# Redesigning an antibody against Xenorhabdus Cro

The binder covered a largely helical face of Cro, a modular protein from Xenorhabdus, where nonpolar side chains lay among a few polar and charged ones. The sequence used may be just one domain of the protein.

Target: MTISDIVIAVVLEKGTNEKQCNKKVIDIAGSQAKLAQVLGCAQSLISAWLYGKKRVSVSRVPDIVVFSNGVVQTHELRPDLPTVF

Starting antibody Fv: VH: QVQLVQSGAEVKKPGSSVKVSCKASGGSSDNYIISWVRQAPGQGLEWMGGILMALGSPNYAQKFQGRVTITADESTSTAYMELSSLRSEDTAVYYCARIDLGYPPGYAMRIWGQGTMVTVSS VL: DIQMTQSPSTLSASVGDRVTITCRASQSIYSRLAWYQQKPGKAPKLLIYKASNLESGVPSRFSGSGSGTEFTLTISSLQPDDFATYYCQQEFNARFTFGGGTKVEIK

Structures and binding changes all came from a prediction model, not from the lab. Numbering runs sequentially along each chain. Binder residues are labelled heavy or light, and all others belong to the target. Each design was compared with the parent sequence, the best so far, and its mutations were carried forward only if it took that place.

## 1. Heavy Y107N and light R32W

By the model's reckoning, this variant was a far weaker binder than the parent sequence, and it had no reliable pose. Heavy Y107 had rested against target D63, V66 and F67. Light R32 had touched P62, hydrogen-bonded to the S59 backbone and formed a salt bridge with D63. Tryptophan cannot pair with an acid that way, though either mutation could have been responsible.

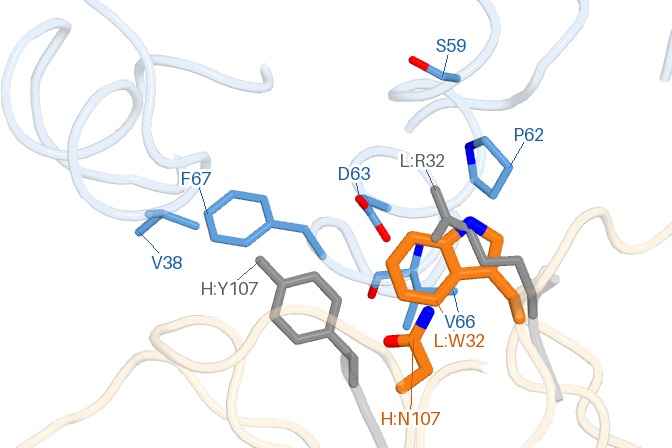
Light R32W and heavy Y107N, laid onto the earlier pose, with old side chains gray, new ones orange and target residues, including D63, V66 and F67, blue. These views use one predicted model apiece and draw its polar contacts as dashes; the text follows the consensus of the predictions, so the two can differ.

## 2. Heavy S57A, G102N and Y103G, with light R32K

What these mutations did, basically, was reduce predicted binding sharply, leaving no trustworthy pose. Heavy S57 had bonded to target N69 through its backbone, and heavy G102 had grazed V38. Glycine removed the heavy Y103 ring that covered V38, L39 and G40. Lysine kept the charge of light R32, but is shorter and offers fewer hydrogen bonds.

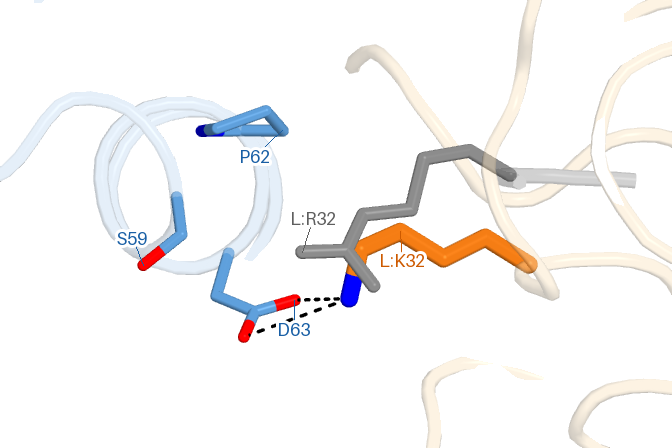
Light R32K beside target S59, P62 and D63.

## 3. Heavy S57V and G102S

This variant showed greatly reduced binding in the prediction and could not be placed with confidence. Neither original residue had relied on a side-chain contact, so the contacts explained little. Branched valine may have crowded the backbone bond to target N69, or the heavy CDR-H3 loop may have needed glycine's flexibility.

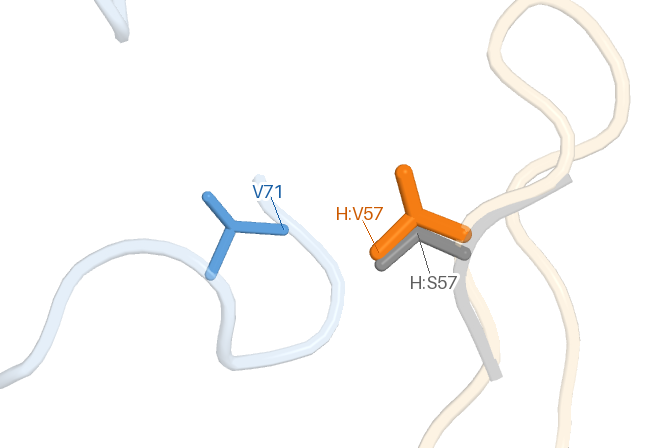
Heavy S57V near target V71.

## 4. Heavy N31Y and Y107G

Heavy N31Y and Y107G modified the binder, and its predicted affinity rose. Heavy N31 had offered a hydrogen bond to the target I28 backbone. Tyrosine bonded to the A29 backbone instead and lay against A29, V38 and F67, a nonpolar patch well suited to a ring.

Heavy G107 gave up the old tyrosine's packing and only brushed V66, but heavy L101 now reached that valine. Heavy N59 and light Y30 gained hydrogen bonds to the backbones of N69 and V84, respectively. Removing bulk may have let the antibody settle differently, although the two mutations could not be credited separately. This became the parent sequence.

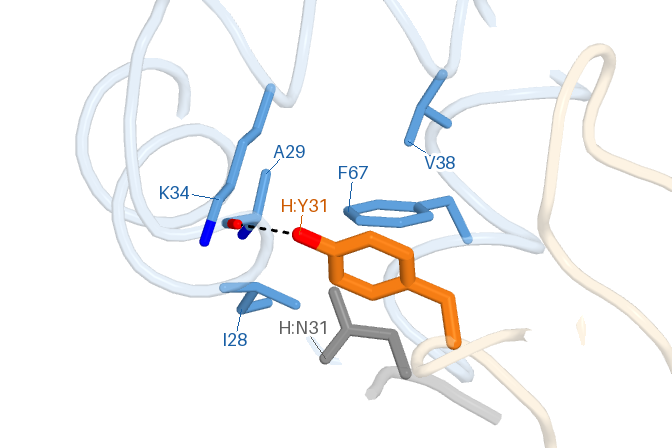
Heavy N31Y among target I28, A29, K34, V38 and F67.

## 5. Heavy G106V and light F92D

The computed call on this pair was much worse, with no dependable pose. Light F92 had nestled against target P62, T74 and F85, and aspartate would put a charge on that mostly nonpolar surface. Valine also added bulk where heavy G106 had just skimmed V66.

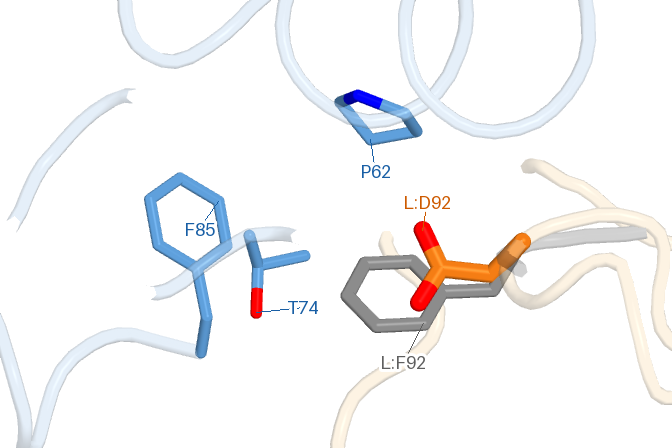
Light F92D, laid onto the earlier pose, with target P62, T74 and F85.

## 6. Heavy S57A and Y103G

The model judged this variant a weaker binder than the parent sequence. Heavy A57 kept the bond to target N69, as a backbone interaction can when the side chain changes. Heavy G103, however, only grazed Q37 and V38, where tyrosine had covered V38, L39 and G40. Light Y30 also left F85. Lost packing seemed the likelier cause.

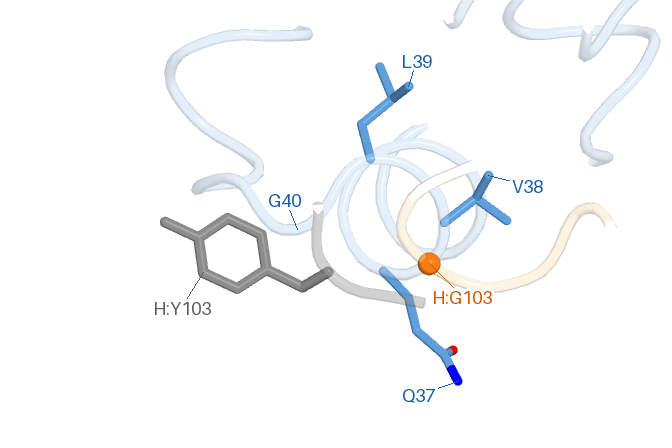
Heavy Y103G beside target Q37, V38, L39 and G40.

## 7. Heavy L55F and P104M

These mutations basically left predicted binding as it was. Heavy F55 settled against target I28, which leucine had hardly reached. Heavy M104 touched L39 and made a backbone-to-backbone hydrogen bond with V38; unlike proline, methionine has an amide hydrogen to donate. Meanwhile, heavy Y31 lost V38 and heavy Y103 lost L39 and G40. Gains and losses apparently cancelled, and the parent sequence stayed.

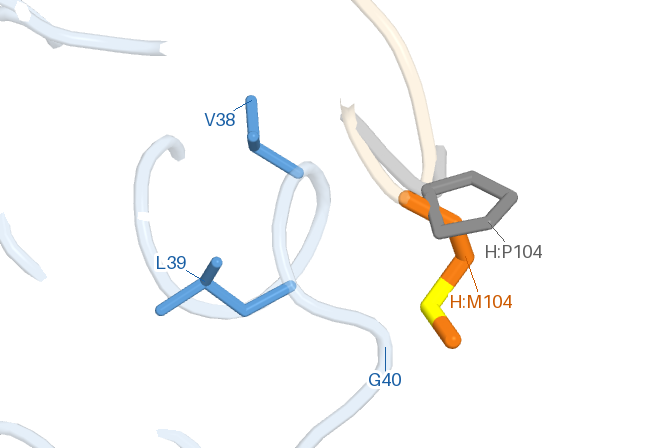
Heavy P104M next to target V38, L39 and G40.

## 8. Heavy L55F and G106A

This variant showed essentially unchanged binding in the model. Heavy F55 again met target I28, while heavy A106, like glycine, only brushed V66. Light R32 pressed against D63 but lost its bond to S59, heavy N59 lost its bond to N69, and light Y30 left F85. In both pairings, a ring against I28 had brought no net benefit.

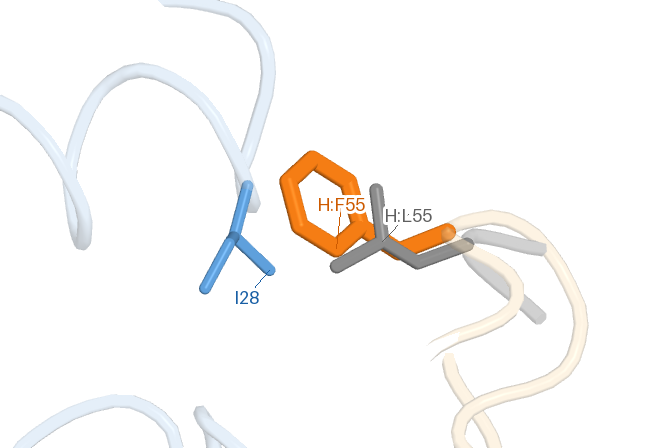
Heavy L55F beside target I28.

## 9. Heavy I33T and G50R

With these two changes, predicted affinity fell steeply and no convincing pose emerged. Both positions had faced target N69, heavy I33 through its side chain and heavy G50 through a backbone hydrogen bond. Threonine offered less nonpolar surface, and a long, charged arginine may not have fitted where glycine sat.

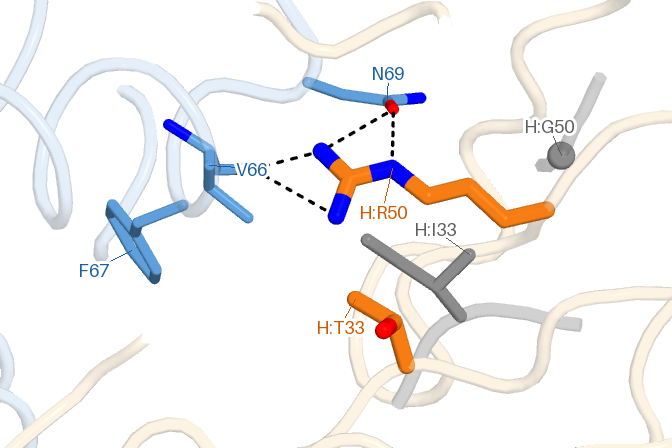
Heavy G50R and I33T near target V66, F67 and N69.

## 10. Heavy P58E and G102V, with light R32K and F92Q

The model's call here was far worse, and the pose was unresolved. Heavy P58 and G102 had only skimmed target N69 and V38, respectively, but proline and glycine both influence loop shape. The light mutations shortened the salt-bridge partner of D63 and swapped the ring against P62, T74 and F85 for a polar amide. Any of the four could have contributed.

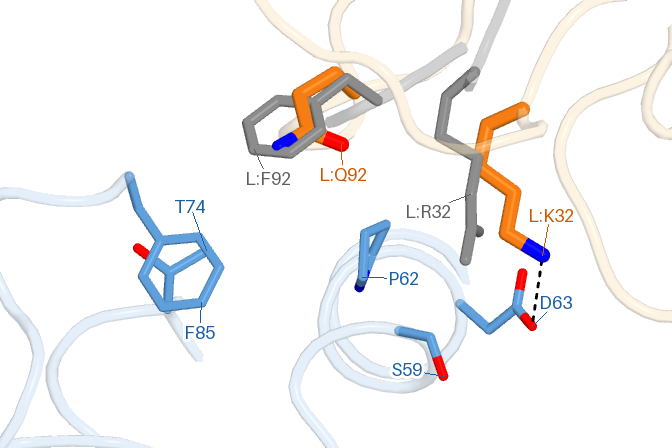
Light R32K and F92Q with target S59, P62, D63, T74 and F85.

## 11. Heavy Y31F, P105T and G106K, with light F96Y

By the model's estimate, this variant was a stronger binder than the parent sequence. Heavy F31 gave up tyrosine's bond to the target A29 backbone, but kept A29, V38 and F67 and added K34, suggesting that the hydroxyl was dispensable.

Heavy P105 had touched V38, L39, D63 and F67, whereas threonine made no lasting contact. Next door, heavy K106 bonded to the V38 backbone and lay against D63, plausibly a welcoming place for a positive side chain. Light Y96 only grazed V66, where phenylalanine had sat snugly.

Elsewhere, heavy N59 gained packing with N69, and light Y30 met V58 but lost its V84 bond. Heavy Y103 left L39 and G40. All four mutations passed into the new parent sequence, with their separate contributions unknown.

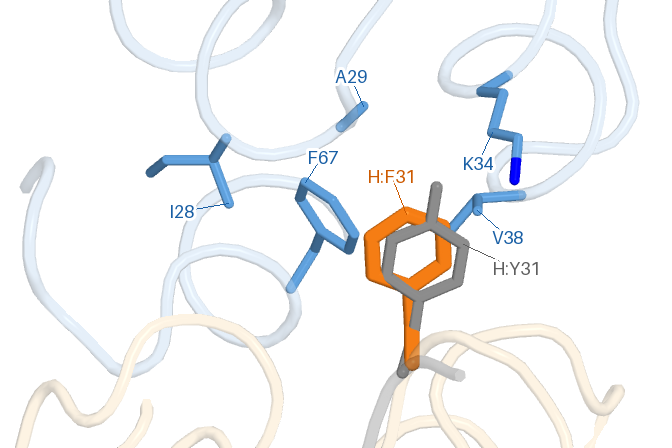
Heavy Y31F among target I28, A29, K34, V38 and F67.

## 12. Heavy F31W, I33Y and P58G, with light Y30F

The effect of this set was to cut predicted binding severely. Heavy W31 kept target A29, V38 and F67 but lost K34. Heavy Y33 added a hydrogen bond to N69, which heavy G58, like proline, hardly touched. Light F30 extended from V58 to V84 and F85.

Despite those gains, heavy G50 lost its bond to N69 and light K50 its salt bridge with D63. The larger rings may have displaced these established contacts.

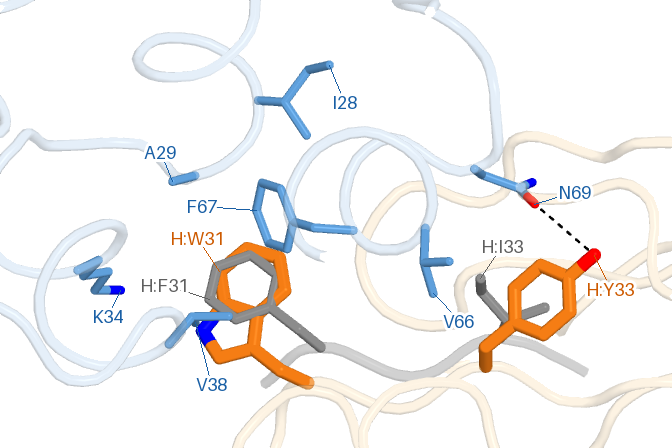
Heavy F31W and I33Y with target residues including A29, K34, V38, F67 and N69.

## 13. Heavy F31N and L52R, with light Y30S and Y96F

This variant showed reduced binding in the prediction. Heavy N31 only brushed target V38 and F67, and light S30 lost hold of V58. Heavy R52 traded leucine's contact with N69 for packing and a backbone bond at F67. Light F96 regained V66, and light R32 bonded to the S59 backbone. These gains apparently did not make up for two lost rings.

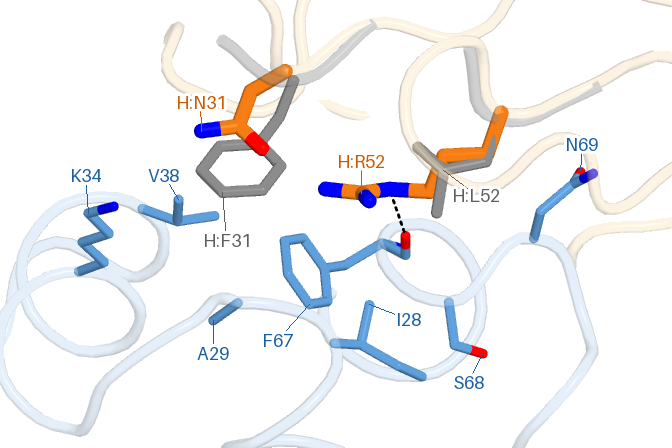
Heavy F31N and L52R near target A29, K34, V38, F67 and N69.

## 14. Heavy F31N, G102N and K106G, with light Y96F

These four mutations lowered the modelled affinity greatly. Heavy N31 bonded to the target I28 backbone but abandoned the nonpolar patch, and heavy G106 lost lysine's contacts with V38 and D63. Heavy N59 lost packing with N69, and heavy L101 with V66, though light F96 recovered that valine. Heavy N102 grazed V38 just as glycine had, so the contacts did not reveal its role.

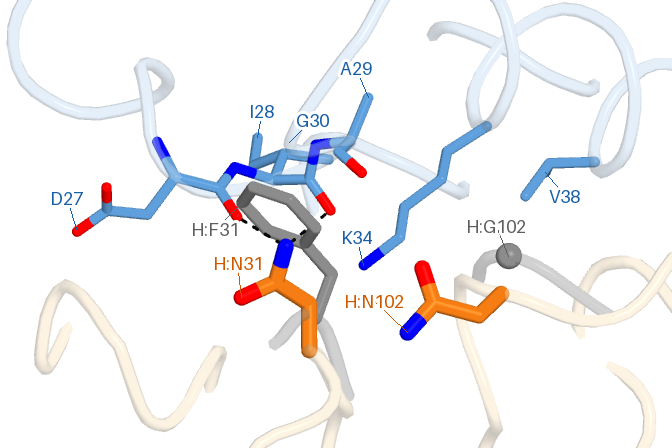
Heavy F31N and G102N, with the old binder laid onto the new pose, near target I28, A29, K34 and V38.

## 15. Heavy F31Y and T105P

The predicted verdict on these reversions was much worse. Heavy Y31 regained its bond to the target A29 backbone and kept F67, but lost K34 and V38. Heavy P105 touched D63 and heavy Y103 picked up V38 and G40. Heavy K106, though unchanged, lost both its contacts, and heavy N59 lost packing with N69.

Both restored residues had served in design 4, so context evidently mattered. Rigid proline may have kept the neighbouring lysine from reaching the target.

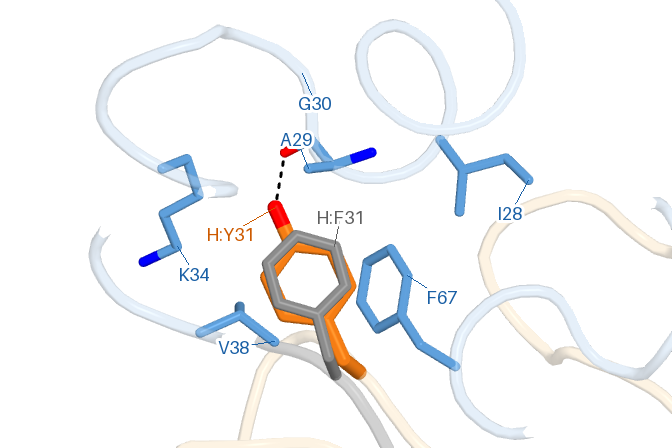
Heavy F31Y beside target residues including A29, K34, V38 and F67.

## 16. Heavy I33F, S57H, G102R and G107L

In the model's view, this variant bound far more weakly than the parent sequence, with no credible pose. Every mutation added bulk: two where heavy I33 and S57 had met target N69, and two where glycines had skimmed V38 and V66. Crowding or a distorted loop was plausible, but could not be traced to one position.

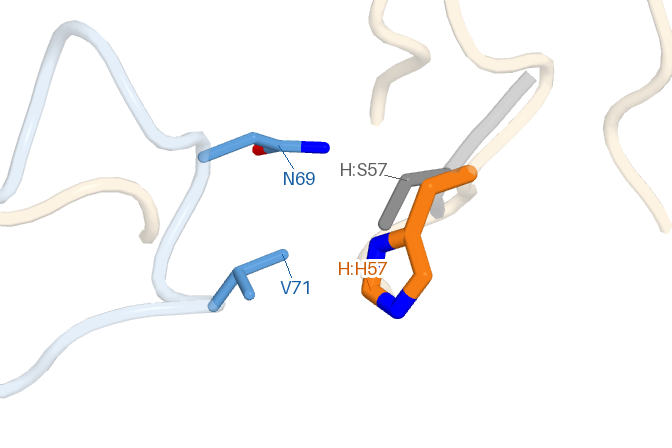
Heavy S57H near target N69 and V71.

## The resulting antibody

Design 11 was the overall best, carrying heavy N31F, P105T, G106K and Y107G and light F96Y relative to the start. It was predicted to bind far better than the starting antibody, with moderate confidence in its interface.

Final sequence: VH: QVQLVQSGAEVKKPGSSVKVSCKASGGSSDFYIISWVRQAPGQGLEWMGGILMALGSPNYAQKFQGRVTITADESTSTAYMELSSLRSEDTAVYYCARIDLGYPTKGAMRIWGQGTMVTVSS VL: DIQMTQSPSTLSASVGDRVTITCRASQSIYSRLAWYQQKPGKAPKLLIYKASNLESGVPSRFSGSGSGTEFTLTISSLQPDDFATYYCQQEFNARYTFGGGTKVEIK

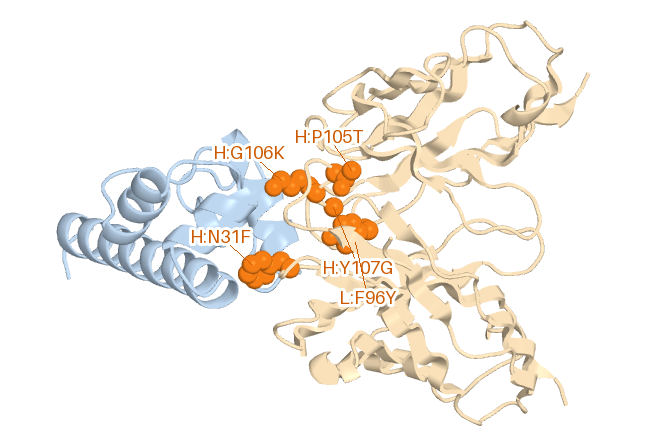
The final complex, with the target pale blue, the binder pale orange and side chains that differ from the start as orange spheres.

## What this target wanted

Because mutations always came in groups, these preferences are inferences. The predictions favored nonpolar cover: phenylalanine at heavy 31 over target A29, K34, V38 and F67, heavy L101 against V66 and F67, and light F92 against P62 and F85. They also favored positive side chains around D63, namely light R32, light K50 and heavy K106, the last alongside threonine rather than proline at heavy 105. Heavy D30 paired with K34.

Target N69 was held by hydrogen bonds from heavy G50, S57 and N59, with heavy I33 and L52 and light A94 close around it. Glycine was favored at heavy 102 and 107.

The predictions argued against crowding N69, stripping the rings from heavy 31 or 103, making light 92 polar, and replacing light R32 or heavy G102. New contacts were often of no benefit when established ones were lost alongside them.